Mutating a minibinder against a phosphopantetheine-binding protein

The target is a phosphopantetheine-binding protein from Actinomycetes, or possibly one domain of it.

Target sequence: MEAYPVAGVSWERFAEVLEPYMSRLTGGISRQTELEAAGLDSLSLVELVVVIETEWDVELPLDALNWDTFATAGTLFDAVTGVVARAK

Starting binder: SAEEQRRRVDELYAYLFQLAKYIARKINELEARYGEGDPNAQILKELLKEAAYLLFLLELAAGFPEEEFERAFREYKRAVEDLERAVEEVINN

All structures and outcomes here are computed predictions, and none was measured in an experiment.

1. The first design made the mutation Phe17→His in the binder's first helix, where the phenyl ring lay against the target's Leu45, Val46, Val49 and Leu65. Predicted binding was greatly reduced. The binder adopted a different pose, with His17 hydrogen bonding to the target's Glu53. A polar imidazole is probably a poor substitute for a hydrocarbon ring among these aliphatic side chains.

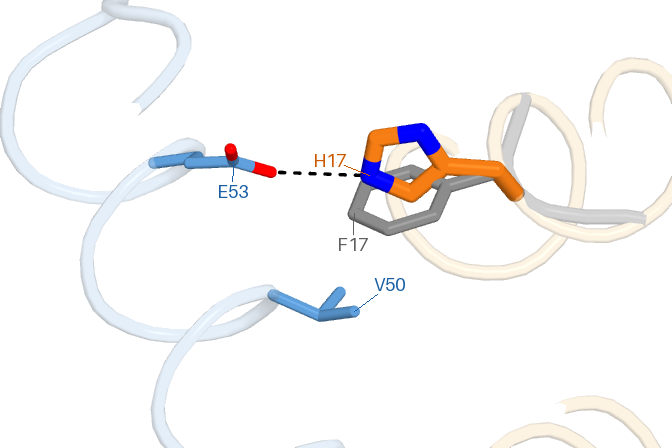
Phe17→His near the target's Val50 and Glu53, with the old binder laid onto the new pose, the old side chain in gray, the new one in orange and target residues in blue. Here and below, any dashes link polar atoms that lie close in one sampled model; some don't hold up in repeat predictions, and the text doesn't count them.

2. Phe17→Tyr added a hydroxyl to the same binder ring, in the same hydrophobic patch. This design came out far behind in the prediction. The binder could not be placed reliably, so there were no contacts to interpret, but the patch may offer neither room nor a partner for a hydroxyl.

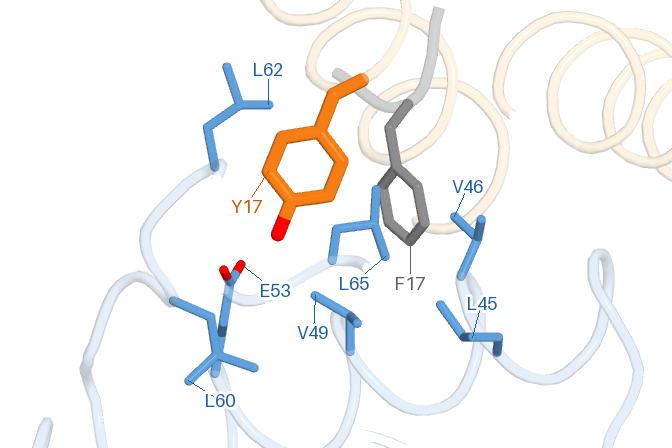
Phe17→Tyr, with target residues including Leu45, Val46, Val49 and Leu65.

3. Phe17→Val replaced that ring with a small, branched hydrocarbon. The mutation was computed to be strongly unfavorable, and again the binding mode was uncertain. Hydrophobicity alone seemed insufficient: valine is probably too short to span the target surface that phenylalanine covered.

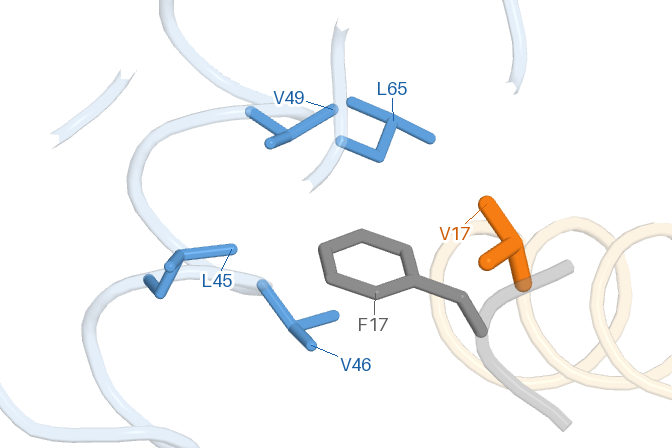
Phe17→Val beside the target's Leu45, Val46, Val49 and Leu65.

4. Ala24→Met lengthened a residue farther along the binder's first helix, one that only grazed the target's Val50. Predicted binding was essentially unchanged. Met24 reached both Glu47 and Val50 of the target, so there was room for it, but the added contact brought no evident benefit. The starting binder remained the running best.

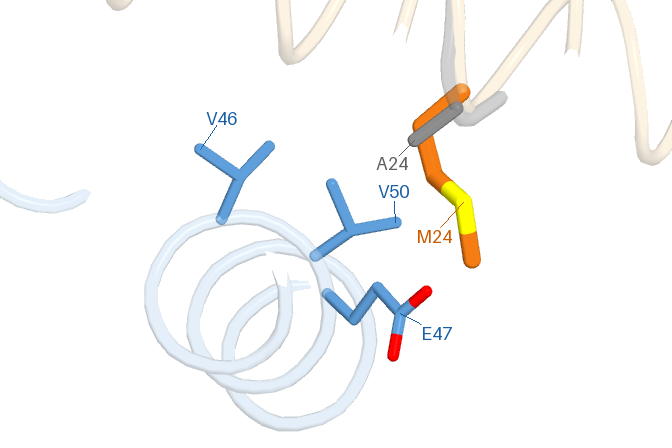
Ala24→Met with the target's Val46, Glu47 and Val50.

5. In the binder's second helix, Leu48→Phe enlarged a side chain that rested on the target's Leu43. The predicted effect was strongly negative. Phe48 touched Leu43, Val46 and Glu47, while the binder's Lys21 lost the target's Val49 and its Ala14 picked up the target's Leu62. The rigid ring may have nudged the binder out of its preferred seating, despite touching more of the target.

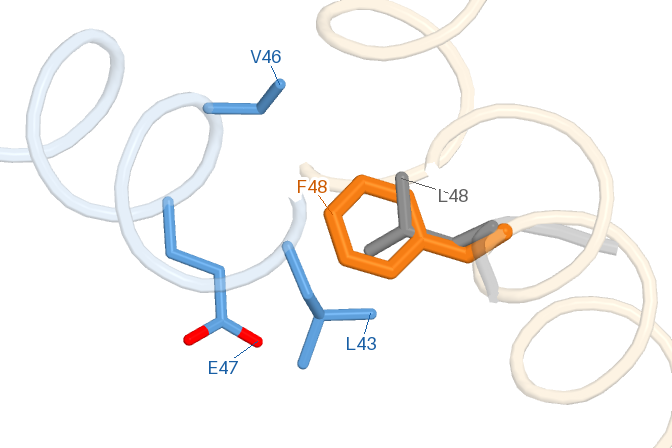
Leu48→Phe against the target's Leu43, Val46 and Glu47.

6. This design combined Gln18→Thr, in the first helix, with Leu48→Tyr. The original binder residues contacted the target's Leu62 and Leu43, respectively. The pair was predicted to weaken binding sharply. Thr18 scarcely reached Leu62. Tyr48 touched the same residues as Phe48 had and added backbone hydrogen bonds to the target's Leu43 and Glu47, but the binder's Ala52 came away from the target's Ser42. The phenylalanine result suggested that a ring at 48 was at fault, although Thr18 may have contributed.

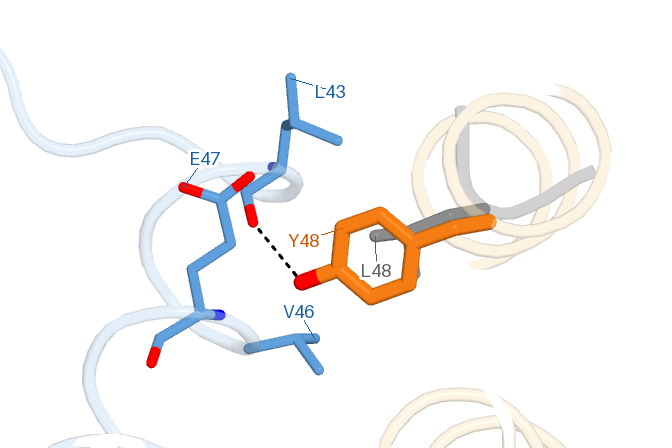
Leu48→Tyr with the target's Leu43, Val46 and Glu47.

7. Asp10→Lys reversed a charge early in the binder's first helix, where the aspartate had no persistent contact with the target. Predicted binding improved, and this design became the running best. Lys10 lay along the target's loop at Asn66 and Trp67 and formed a salt bridge with Asp68. The gain could have come from these contacts, from removing a negative charge near an acidic loop, or from both.

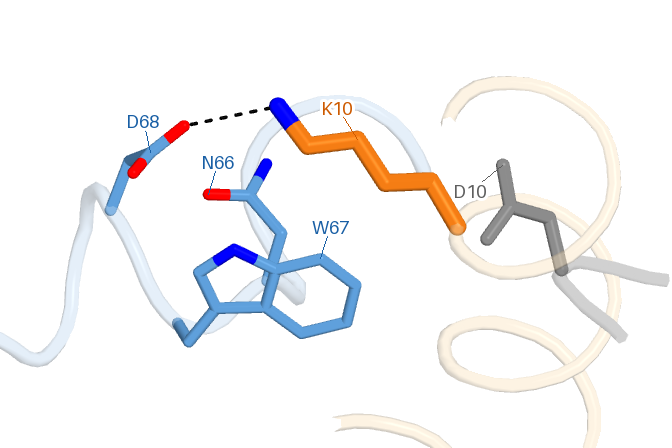
Asp10→Lys beside the target's Asn66, Trp67 and Asp68.

8. With Lys10 in place, the next design made Ala24→Leu and, in the second helix, Phe56→Asp. The binder's Ala24 had only brushed the target's Val46 and Val50, and its Phe56 had only brushed Ser42. The design came out ahead in the prediction, and both mutations were carried into the running best. Leu24 settled against the target's Val46, Glu47 and Val50, Asp56 hydrogen bonded to Ser42, and the binder's Leu55 also came into contact with that serine. A small polar group plausibly suits a serine hydroxyl better than a phenyl ring does, but neither mutation was tested alone.

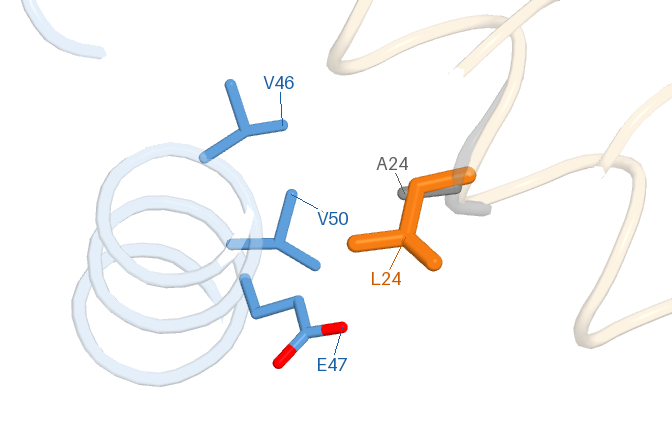
Ala24→Leu against the target's Val46, Glu47 and Val50.

9. Lys21→Pro altered the middle of the binder's first helix, where the lysine leaned on the target's Val50 and made a salt bridge with Glu53. It was computed to be highly unfavorable. No trustworthy arrangement of the complex emerged. Proline removes the charge and lacks the backbone amide hydrogen that a helix needs, so it probably also distorted the helix bearing most of the interface.

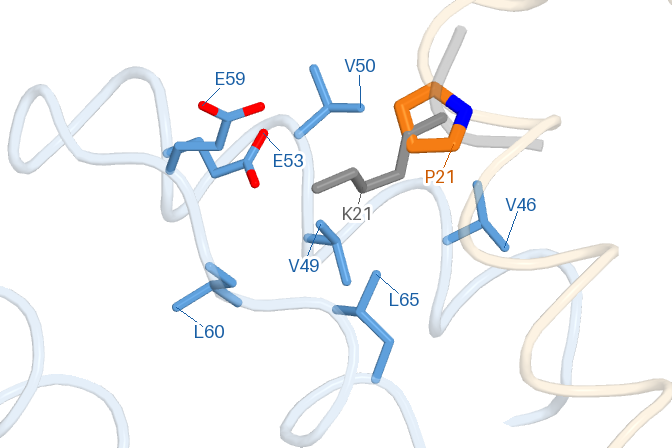
Lys21→Pro, with target residues including Val49, Val50 and Glu53.

10. Val9→Leu and Leu24→Glu were made together in the first helix. The binder's Val9 had touched the target's Trp67, and Leu24 had covered Val46, Glu47 and Val50. The predicted effect was neutral, and neither was kept. Leu9 made only a glancing contact with Trp67, which also lost the binder's Ala62. Glu24 still touched Glu47 and Val50, though it put like charges close together. That this was tolerated suggested position 24 was an undemanding site at the rim.

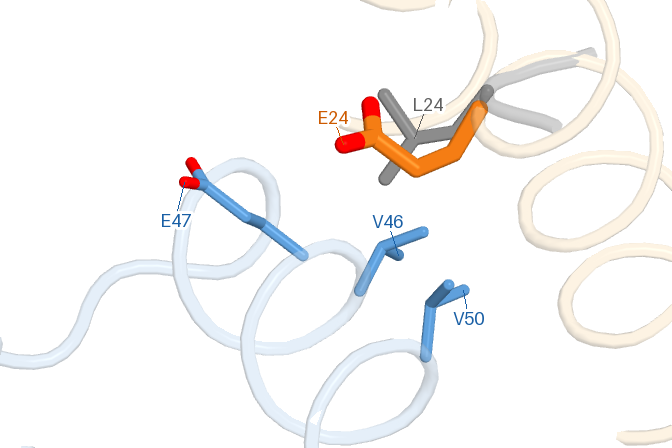
Leu24→Glu near the target's Val46, Glu47 and Val50.

11. Glu59→Arg reversed the charge of a binder residue in the second helix that lay against the target's Trp67. Predicted binding stayed about the same. Arg59 kept that contact and added a salt bridge to the target's Glu36. Either long side chain could apparently rest on the indole, and the ion pair may have been too exposed to solvent to add much.

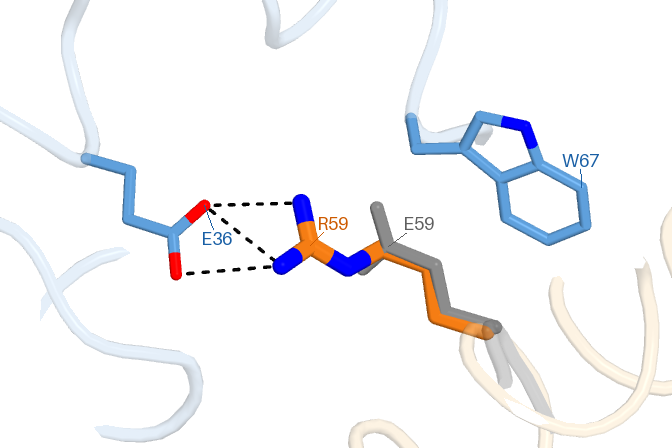
The binder's Glu59→Arg with the target's Glu36 and Trp67.

12. Leu55→Tyr and Asp56→Asn changed neighbors in the binder's second helix, the first touching the target's Ser42 and the second hydrogen bonding to it. The design fell far behind the running best in the prediction. Asn56 preserved the hydrogen bond, and Tyr55 extended from Ser42 to Val46. However, the binder's Val9 and Lys10 lost their packing against the target's Trp67, and Lys10 also left Asn66. The bulky tyrosine may have levered the binder away from that loop, though the loss of charge at 56 could not be excluded as a cause.

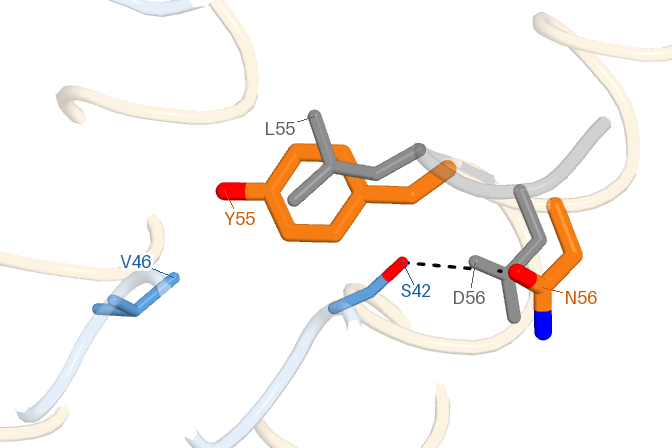
Leu55→Tyr and Asp56→Asn beside the target's Ser42 and Val46.

13. Phe17→Trp and Leu24→Tyr enlarged two residues of the binder's first helix. In the running best, Phe17 contacted the target's Leu45, Val46, Val49, Leu65 and Phe70, while Leu24 contacted Val46, Glu47 and Val50. The combination was predicted to weaken binding. Trp17 stayed in the patch but lost Phe70, and Tyr24 lost Val46. The binder's Val9 and Lys10 gave up their packing on the Asn66–Trp67 stretch, while Lys10 and Tyr13 reached the target's Leu62 and Tyr13 hydrogen bonded to the Leu65 backbone. The extra bulk appeared to have shifted the helix.

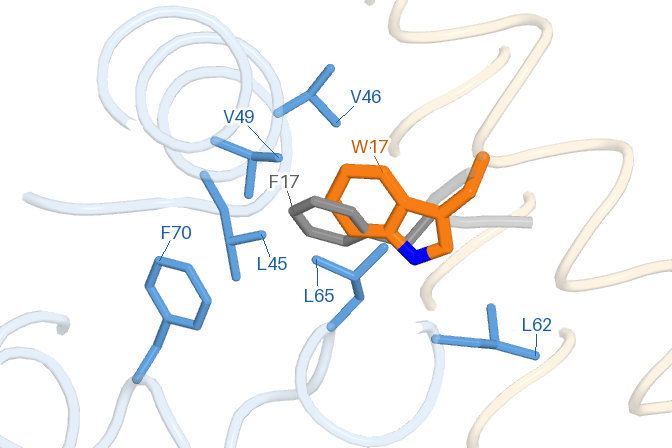
Phe17→Trp among the target's Leu45, Val46, Val49, Leu62, Leu65 and Phe70.

14. Tyr13→Phe removed the hydroxyl from a first-helix ring that lay against the target's Leu65, Asn66, Trp67 and Phe70. Predicted binding was effectively unchanged. Phe13 retained all but Phe70, and the binder's Arg6 gained a contact with Trp67. The ring evidently supplied most of what this position offered, with little help from the hydroxyl.

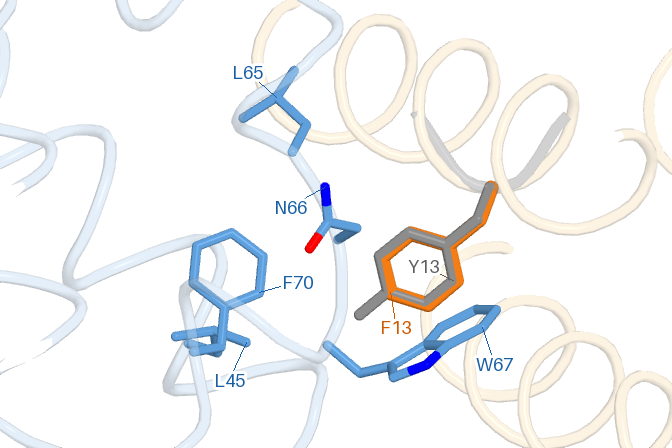
Tyr13→Phe with the target's Leu45, Leu65, Asn66, Trp67 and Phe70.

15. Ala14→Phe was paired with Lys21→Gln, both in the first helix. The binder's Ala14 had sat against the target's Leu62 and Leu65, and Lys21 had touched Val50 and paired with Glu53. The predicted effect was large and negative. Gln21 kept Val50 but traded the salt bridge for a hydrogen bond. Phe14 took up the target's Leu65, Asn66, Trp67 and Phe70, the very surface used by the binder's Tyr13, which lost Leu65 and hydrogen bonded to Ser42. The binder's Lys10 also lost Asn66 and its salt bridge to Asp68. Crowding at 14 and the missing charge at 21 were both plausible causes.

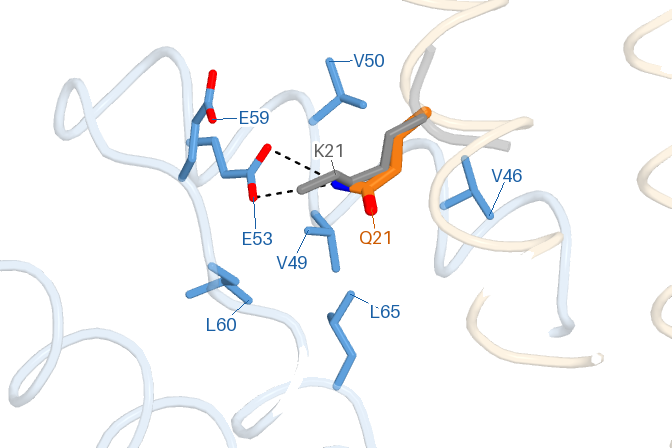
Lys21→Gln, with target residues including Val50 and Glu53.

16. Lys10→Ser and Asp56→Ser put serines in both binder helices. Lys10 had contacted the target's Asn66, Trp67 and Asp68, and Asp56 had hydrogen bonded to Ser42. The design came out level with the running best in the prediction. Ser56 maintained the hydrogen bond, whereas Ser10 only skimmed Trp67. The salt bridge to Asp68 therefore looked dispensable, and the earlier gain at position 10 may have owed more to removing the aspartate than to adding lysine.

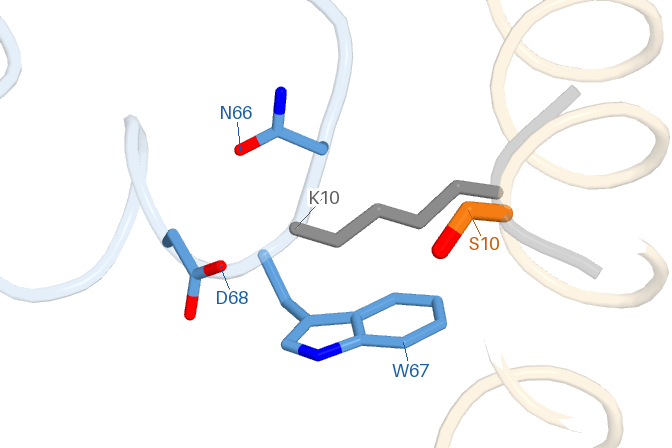
Lys10→Ser near the target's Asn66, Trp67 and Asp68.

17. Lys21→Arg kept the positive charge of the binder residue that contacted the target's Val50 and Glu53. The predicted effect was negligible. Arg21 retained the salt bridge to Glu53, added another to the target's Glu59 and hydrogen bonded to the Leu60 backbone, but left Val50. The new polar interactions may simply have offset the lost packing.

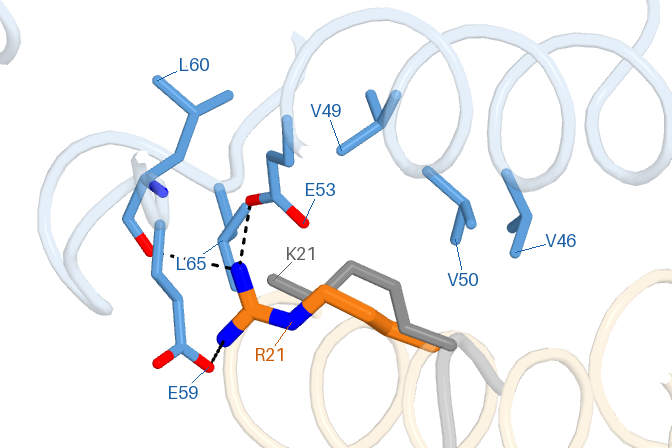
Lys21→Arg, with target residues including Val50, Glu53, Glu59 and Leu60.

18. Leu24→Tyr was made on its own, replacing the binder leucine that touched the target's Val46, Glu47 and Val50. Predicted binding was about equal to that of the running best. Tyr24 contacted Glu47 and Val50, as methionine and glutamate had. This reinforced the picture of a permissive position and pointed to Trp17 as the likely cause of the loss in design 13.

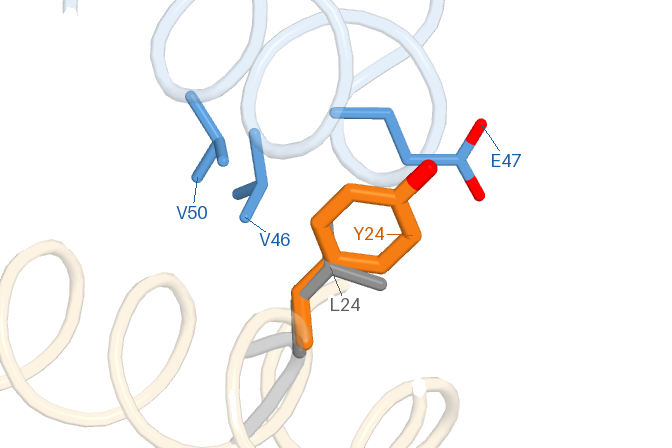
Leu24→Tyr beside the target's Val46, Glu47 and Val50.

The best design overall was design 8, carrying Asp10→Lys, Ala24→Leu and Phe56→Asp. Its interface was modelled with confidence, and it was predicted to bind far better than the starting binder.

Final binder: SAEEQRRRVKELYAYLFQLAKYILRKINELEARYGEGDPNAQILKELLKEAAYLLDLLELAAGFPEEEFERAFREYKRAVEDLERAVEEVINN

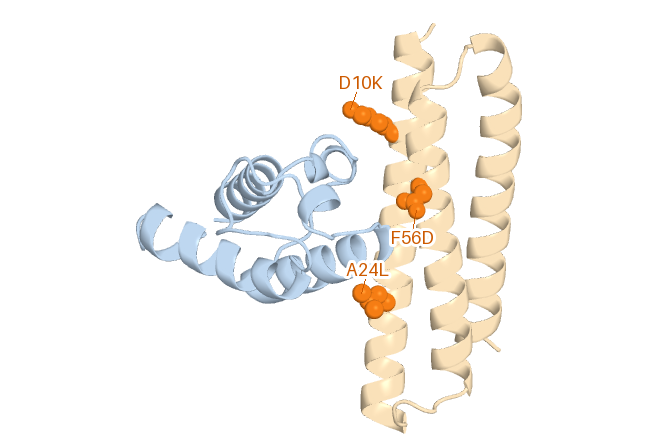
The whole final complex, with the target in pale blue, the binder in pale orange and the side chains that differ from the start as orange spheres.

For this target, the predictions favor an interface centered on phenylalanine at binder position 17, set against the target's Leu45, Val46, Val49, Leu65 and Phe70. Smaller, more polar and probably larger residues all fit less well. Beside it, either tyrosine or phenylalanine serves at binder position 13, covering the target's Leu65 to Trp67. A lysine or arginine at binder position 21 suits the target's Glu53, which also pairs with the binder's Arg25.

Toward the edges, the predictions favor a non-acidic residue at binder position 10, near the target's Asp68, and a small hydrogen bonding side chain such as aspartate or serine at 56, facing the target's Ser42, although the latter was only tested alongside other mutations. Binder positions 24 and 59 accept varied chemistry, with little computed reward for extra contacts.

The predictions argue against proline within the first helix and against aromatic rings at binder position 48, where leucine suits the target's Leu43. Less certainly, they also favor keeping alanine at 14 and leucine at 55, since rings there came with lost contacts elsewhere and much weaker predicted binding.